Reading a minibinder's interface with PqiC, one swap at a time

The target is the membrane integrity-associated transporter subunit PqiC, from Gammaproteobacteria.

Target sequence: MKKKLLRNLLPLALVLFAGCASSPPSRFYVLTPEASGKQLANTSDLTLGVGPVRLVAYLERPQIVSRDSANQIRVEEFERWGGTLEGNITWVLAENLSRLLGTGAVVTYPWERVVETDYQIALDIRRFDPGSDGQVQLSVQWRVIGKDGSALYAIERSEFSEPVAGSGFAAQVAAQSRVLARLSEAIAARIGVLRSGSRSLSDS

Starting binder sequence: SVERAVEYLLPRMNKRQQGAALAVLALARRNPDDDDAIDLATDLLRELVAQNKRVHRAYMDFLEREAQQ

The predicted pose of the binder on its target:
């Protein structure tokens, strides 16, 4: 009985240890603000609202997405956004615009009702992924909305691209961060032009 | 081009307009082969110059000089 029982317990113990094997660990990626530190003149007193940022449905997921062809995407099981893609985009745009416009008064959607924004930037993102050509493509409609939603100052459709420099998902996410910097520069230029017009009556 | 237009207009602008014009120039320089970005920069420049009659006239003079070449 002792030898037969011990003999049977050893295979059972091996099965229990084998059951400790797990899936590969997920890797988590965040976007980074890549806009230059140079400020536009005469914008440091602005209060900006960034958002809402709406994603096309195929991007509304924790996994990183690549585009294999015009009608096919690849969804990565173990390469994921740290947080949400929407949240990463919102935060990076807010930081980029803060840097480019020289204002620390940048709030993200949703903000408290007491906050009064001079401009709100709302975005519909239609594409934001690398394609088979090694380029990250951003297709976005963005709007500049006046104080308290009083006016629609701009509706723009923009397309930007950046090459993926190197291999792997870190390089892909770095290119996505650079593409957002290009979008941020376009938004900042629009705000700069709007700002110069809105105060010319008092400064003429 | 946007770059040449901004260079011509900067001395004729106030500081607020100069800041905006430099942002428009930066947009165009970062995207020289991107037709959509150049169209946006051009539209922004037109909106900017329309804010001041003297600057708008200077822009029209610039465009006329470019057309004579």
């Amino acid at each position: 009985m002792k030898k037969k029982l011990l003999r049977n317990l050893l295979p059972l113990a091996l099965v229990l240890f084998a059951g400790c094997a797990s899936s590969p660990p997920s890797r988590f990626y965040v976007l980074t603000p890549e806009a230059s530190g140079k400020q536009l003149a005469n914008t440091s007193d602005l209060t900006l609202g960034v958002g809402p940022v709406r994603l096309v449905a195929y991007l509304e997921r924790p996994q990183i997405v690549s585009r294999d062809s015009a009608n096919q995407i690849r969804v990565e099981e173990f390469e994921r956004w740290g947080g949400t893609l929407e949240g990463n985009i919102t935060w990076v745009l807010a930081e980029n615009l803060s840097r480019l416009l020289g204002t620390g008064a940048v709030v993200t959607y949703p903000w408290e009702r007491v906050v009064e924004t001079d401009y709100q930037i709302a975005l519909d993102i239609r594409r934001f992924d690398p394609g088979s050509d090694g380029q990250v493509q951003l297709s976005v409609q963005w709007r500049v909305i006046g104080k308290d939603g009083s006016a629609l100052y701009a509706i723009e459709r923009s397309e930007f691209s950046e090459p993926v420099a190197g291999s792997g998902f870190a390089a892909q996410v770095a290119a996505q961060s650079r593409v957002l910097a290009r979008l941020s520069e376009a938004i900042a230029a629009r705000i700069g032009v709007l700002r110069s017009g809105s105060r010319s009556l008092s400064d003429s | 081009s946007v770059e040449r237009a901004v260079e011509y207009l900067l001395p004729r602008m106030n500081k607020r307009q100069q800041g905006a014009a430099l942002a428009v120039l930066a947009l165009a320089r970062r995207n020289p082969d991107d037709d959509d970005a150049i169209d946006l920069a051009t539209d922004l420049l037109r909106e900017l110059v329309a804010q001041n009659k003297r600057v708008h006239r200077a822009y029209m003079d610039f465009l006329e000089r470019e057309a004579q070449q």

Every structure and every effect on binding described here is a computed prediction, not a measurement.

Should the binder mutant R16A be considered a predicted gain in binding? No, the predicted effect is neutral, and the starting design stays. R16, on the binder's second helix, rests against target N42 and S196 and hydrogen bonds to the backbone of R199, but also lies near the positive R195. Alanine gives up nearly all of this, while binder A20 picks up target G192. Perhaps relief from repulsion offsets the lost contacts.

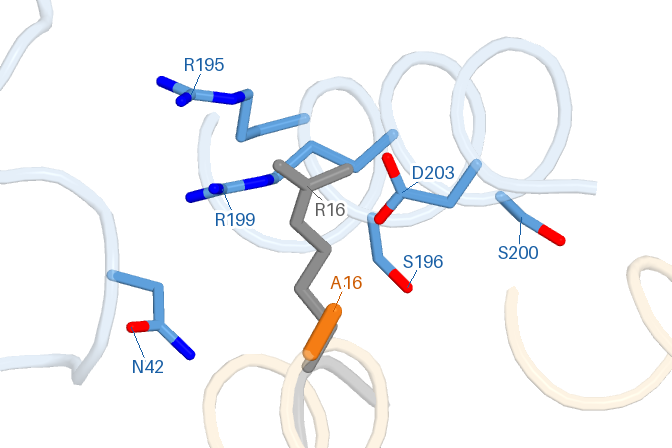
R16A near target N42, R195, S196 and R199, with the old side chain gray, the new one orange and target residues blue. Throughout, dashed lines are the polar contacts of just the one model drawn; the text follows the consensus of the predictions, so the two can differ.

Might you tell me whether A20G makes this a weaker binder in the predictions? Yes, it is predicted to be weaker. Binder A20, on the second helix, sets its methyl group against target V193, which glycine only grazes. Binder R16 gains backbone hydrogen bonds with target N42 and S196, but binder Q51 loses its bond to S196. Even a small hydrophobic contact seems worth keeping, and glycine may also loosen the helix.

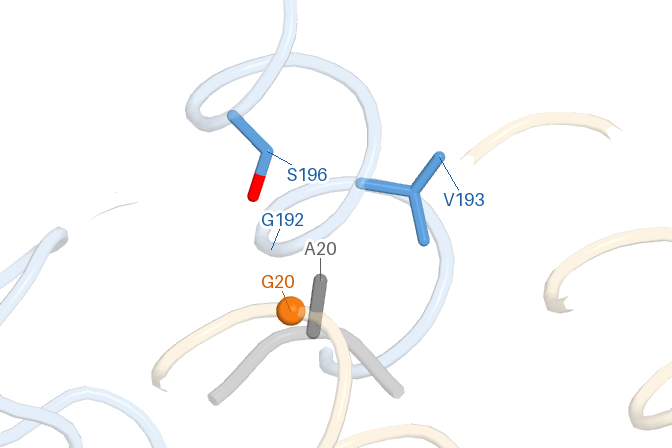
A20G beside target G192, V193 and S196.

Is it true, as a colleague might think, that L40V is expected to bind more poorly than the best design so far? Yes, it is expected to bind far more poorly. The binder's L40, on its third helix, leans on target E156. With valine, the binder cannot be placed reliably, so there are no new contacts to compare. A shorter reach and a weaker taste for helices are plausible causes.

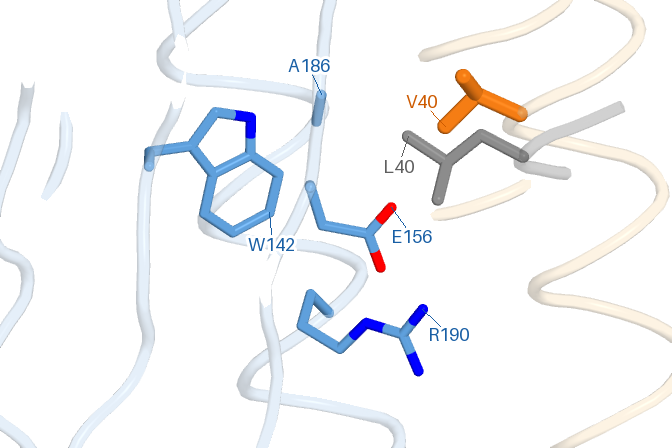
Binder L40V with target W142, E156, A186 and R190.

Could you tell me whether L44V loses or gains predicted affinity? It loses a great deal of predicted affinity. Binder L44 extends from the third helix onto A189, R190 and V193 of a target helix. The mutant yields no trustworthy bound arrangement, so we can only infer that valine, which branches right beside the backbone, is the wrong shape for this patch.

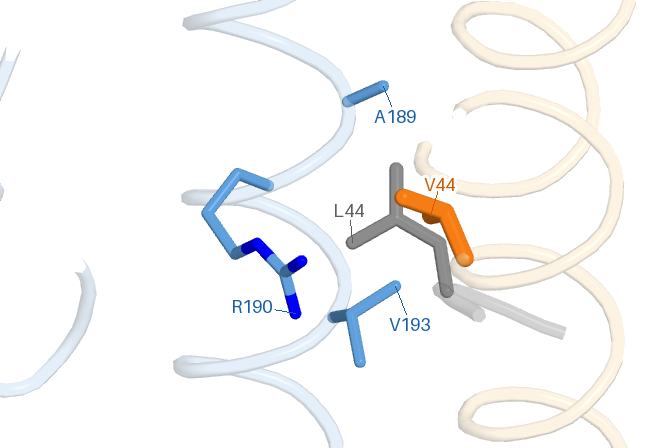
L44V facing target A189, R190 and V193.

Is L44Y favourable or unfavourable for modelled binding? It is modelled as unfavourable. Tyrosine keeps target A189 and R190 and adds packing and a hydrogen bond with E156, but leaves V193. Binder R16, A20 and E47 also gain contacts, with target R195, G192 and V193 respectively. Extra contacts need not make a better design, and the rigid, polar-tipped ring probably fits less comfortably than leucine.

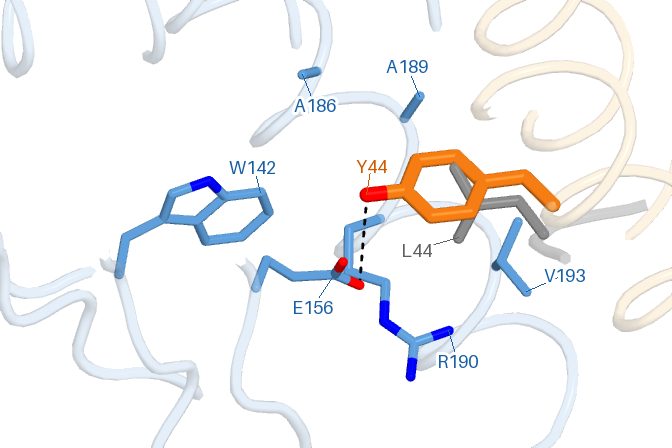
L44Y among target E156, A189, R190 and V193.

Where does L44M stand in predicted binding relative to the best design so far? About level in the predictions, so leucine stays. Methionine holds target A189 and R190 but not V193, and binder R30 now lies near the like charge of target R182. A flexible hydrophobic chain can apparently do most of leucine's job.

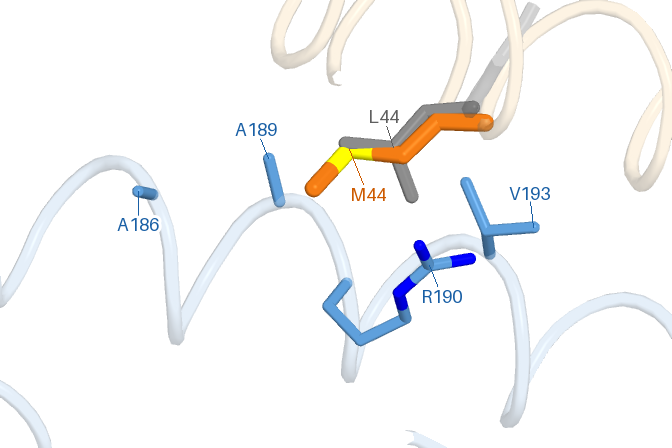
L44M with target A186, A189, R190 and V193.

Should Q51N be considered a predicted gain in binding? No, it is predicted to lose binding. Binder Q51, on the third helix, lies against target G197 and hydrogen bonds to S196 and to the backbone of V193 and G197. Asparagine offers the same amide on a chain one carbon shorter. It may fall short of those partners, though the mutant's placement is too uncertain to show this.

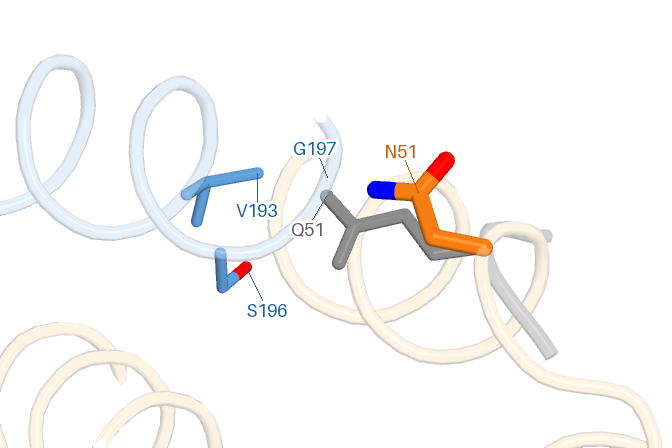
Q51N near target V193, S196 and G197.

I wonder whether you could tell me, does D34N make a weaker binder in the predictions? Not weaker; it is predicted to be far stronger, in fact, and becomes the best design so far. D34, in a binder loop, only brushes target E159, F160 and R182, whereas asparagine hydrogen bonds to the backbone of E159. The swap supplies a donor and removes a negative charge near a glutamate, and both probably help. Elsewhere, binder N31 loses its hydrogen bond to target R182, binder R30 settles against R182 despite their like charges, and binder A20 gains target G192.

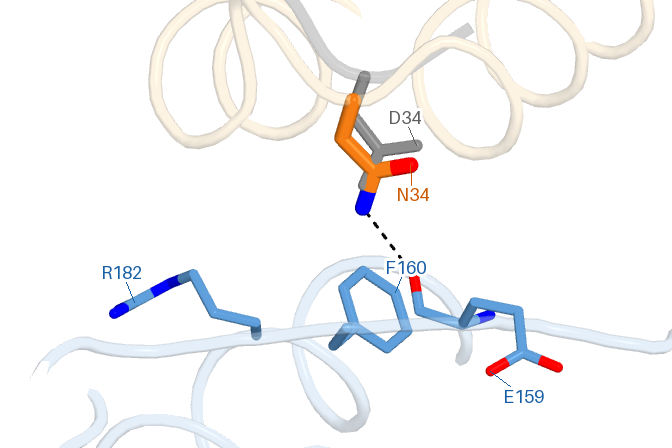
D34N beside target E159, F160 and R182.

Is it true that adding L40W to the design carrying N34 is expected to weaken binding? Yes, weaker binding is expected. Where the binder's leucine leaned on target E156, tryptophan spreads over W142, E156, A186 and R190 and hydrogen bonds to E156. Binder R16 also gains a salt bridge with target D203. These contacts do not explain the loss, although so large a ring may be awkward to accommodate.

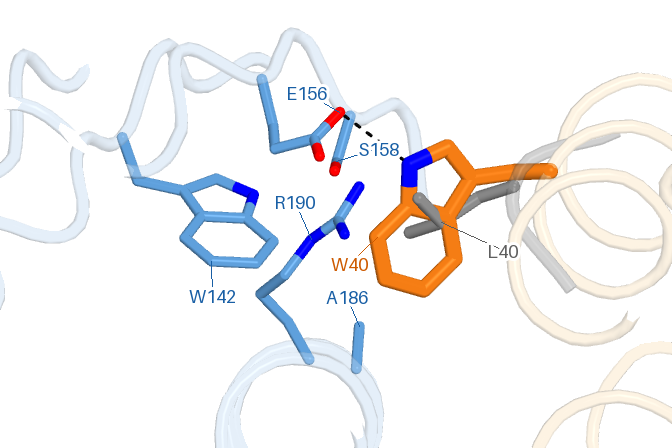
Binder L40W among target W142, E156, A186 and R190.

Does L27W lose or gain predicted affinity relative to the best design so far? Its predicted affinity falls steeply. Binder L27, on the second helix, covers target A186, and with tryptophan no dependable complex emerges. An alanine on the target lets a partner helix come close, so there may be too little room for a double ring.

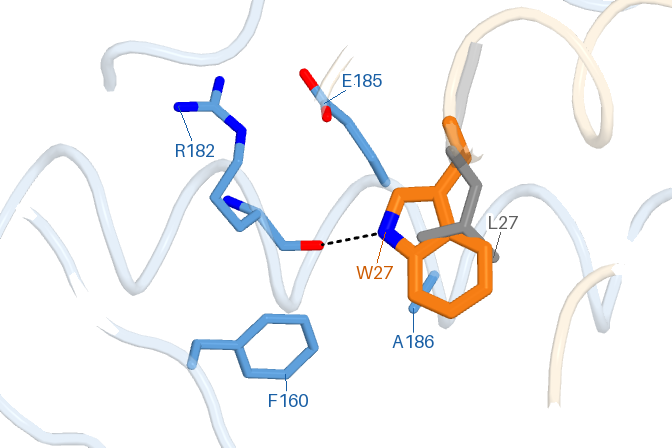
L27W with target F160, R182, E185 and A186.

Would you call R30Y favourable or unfavourable for modelled binding? The modelled effect is unfavourable. Binder R30, at the end of the second helix, lies along target R182 and E185 and forms a salt bridge with E185. Tyrosine touches both but cannot make the bridge, and binder R16 loses a hydrogen bond to the backbone of target R195. The attraction to E185 seems to outweigh the repulsion from R182.

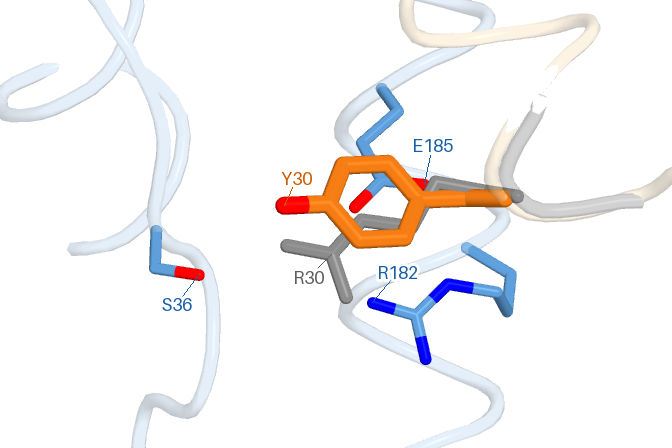
R30Y near target S36, R182 and E185.

Where would you place A23W in predicted binding, relative to the best design so far? It is predicted to fall behind. Binder A23, on the second helix, meets the target's L40 and A189. Tryptophan keeps these and reaches target L100 and A188, but binder R16 loses its bond to the backbone of target R195, and binder A20 leaves target G192. The bulky ring may win its contacts by nudging the neighbouring stretch of helix away.

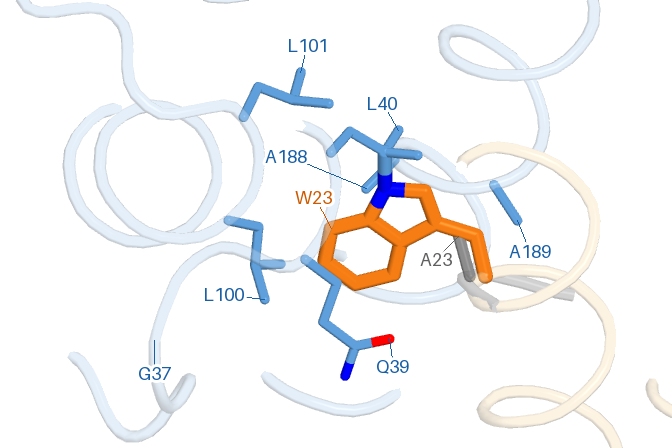
A23W among target L40, L100, A188 and A189.

Should E47L count as a predicted gain in binding? No, it brings a large predicted loss. Binder E47, on the third helix, forms a salt bridge with target R190. Leucine has no charge to offer and makes only glancing contact with target R190 and V193. The likely lesson is that this charge pair matters, and that a hydrophobic chain finds little here to replace it.

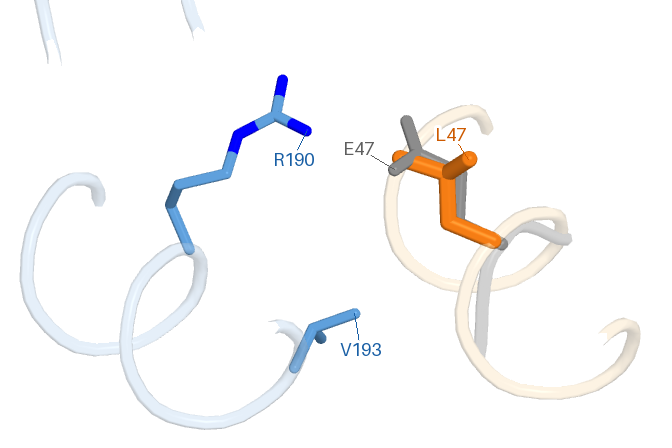
E47L beside target R190 and V193.

Might you tell me whether L44I makes a weaker binder in the predictions? Yes, it is predicted to be much weaker. Isoleucine meets target A189, R190 and V193 just as leucine does, so the contacts leave the result unexplained. But isoleucine and valine both branch beside the backbone, and both fare very badly where methionine is tolerated. That early branch probably disturbs the helix or its fit.

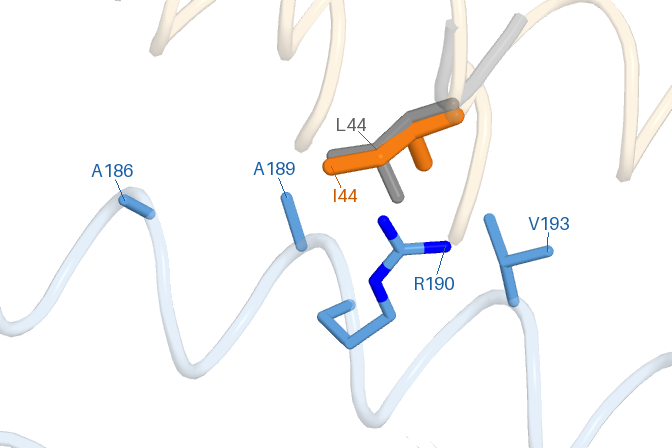
L44I facing target A186, A189, R190 and V193.

Would you agree with a colleague who expects V24F to bind more poorly than the best design so far? The prediction agrees, and by a wide margin. Binder V24, on the second helix, scarcely reaches target A189 and V193, and with phenylalanine the binder finds no convincing position. Light contact need not mean spare room, and the ring may crowd the interface or the binder's own core.

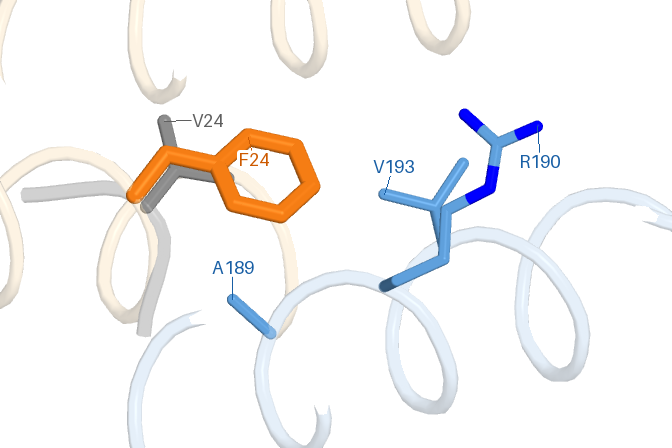
V24F near target A189, R190 and V193.

Could you tell me whether A23L loses or gains predicted affinity? It gains predicted affinity, and joins D34N in the best design so far. Alanine touched the target's L40 and A189; leucine lets go of L40, keeps A189 and adds L100 and A188. It reaches the same new partners as tryptophan without the losses at binder R16 and A20, which suggests a hydrophobic hollow suited to a medium-sized chain.

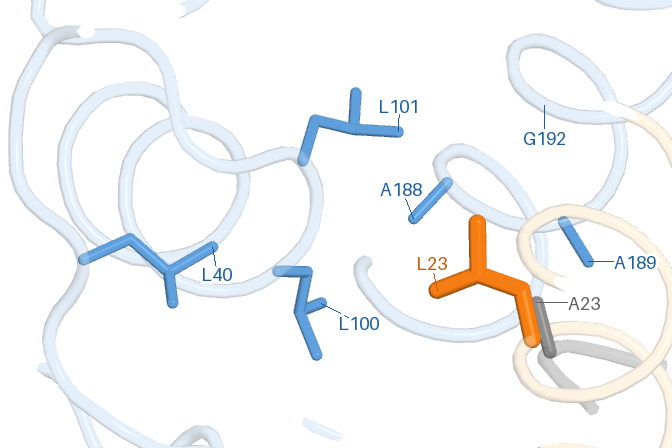
A23L among target L40, L100, A188 and A189.

Is D43R favourable or unfavourable for modelled binding? Neither; it looks neutral in the prediction and is not carried forward. Binder D43, on the third helix, has no lasting contact with the target. Arginine forms a salt bridge with target E156, and binder L40 comes against that glutamate too, but the new positive charge lies close to target R190. Attraction and repulsion may roughly cancel.

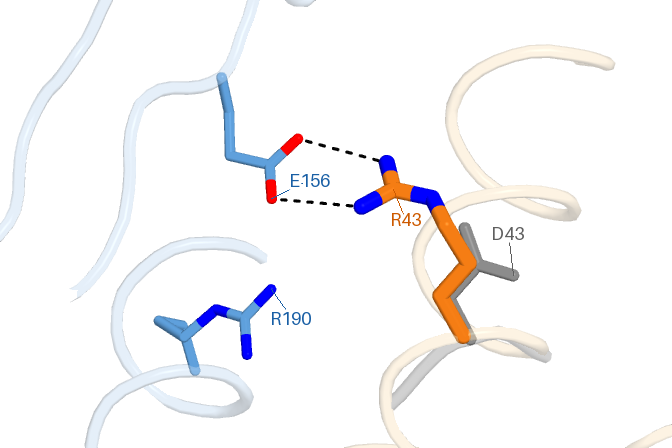
D43R with target E156 and R190.

Where does N34Y stand in predicted binding relative to the best design so far? It is predicted to fall far behind. The binder's loop gives up its hydrogen bond to the backbone of target E159, and tyrosine instead rests on S161 and bonds to its backbone. Binder L27 and L40 gain target E185 and A186 respectively, without making up the difference. A compact amide directed at E159 appears to suit this spot much better than a long aromatic side chain.

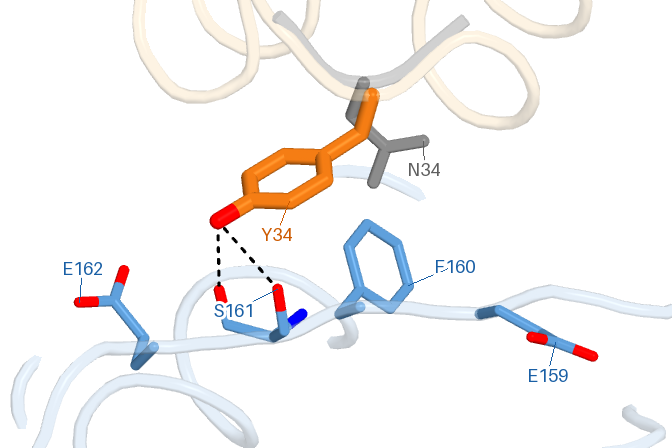
N34Y beside target E159, F160, S161 and E162.

The best design overall carries D34N and A23L, and is predicted to bind far better than the starting design, with a confidently modelled interface.

Final binder sequence: SVERAVEYLLPRMNKRQQGAALLVLALARRNPDNDDAIDLATDLLRELVAQNKRVHRAYMDFLEREAQQ

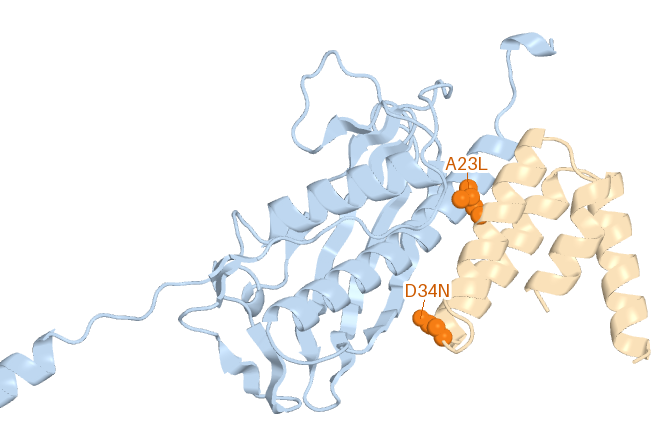
The whole final complex, with the target pale blue, the binder pale orange and the side chains changed by A23L and D34N as orange spheres.

So what does PqiC want from a binder? The predictions favour aliphatic side chains laid along the target helix from A186 to V193, supplied by binder A20, L23, L27, L44 and L48. Leucine is the best of those tried at binder position 23, where it also reaches target L100. Position 44 takes leucine or methionine, and position 40 prefers leucine to valine or tryptophan, although it is not among the final design's main contacts.

Around that core, the predictions favour well-matched polar partners: binder R30 with target E185, binder E47 with target R190, the long amide of binder Q51 with target V193 and S196, and the small neutral amide of binder N34 with the backbone of target E159. Binder positions 16 and 43 tolerate the swaps tried there. The things to avoid in the binder are glycine at 20, branching beside the backbone at 40 and 44, a shorter amide at 51, a return to aspartate at 34, and the loss of either salt bridge. Every aromatic swap tried, at 23, 24, 27, 30, 34, 40 and 44, lowers predicted binding, even when it adds contacts.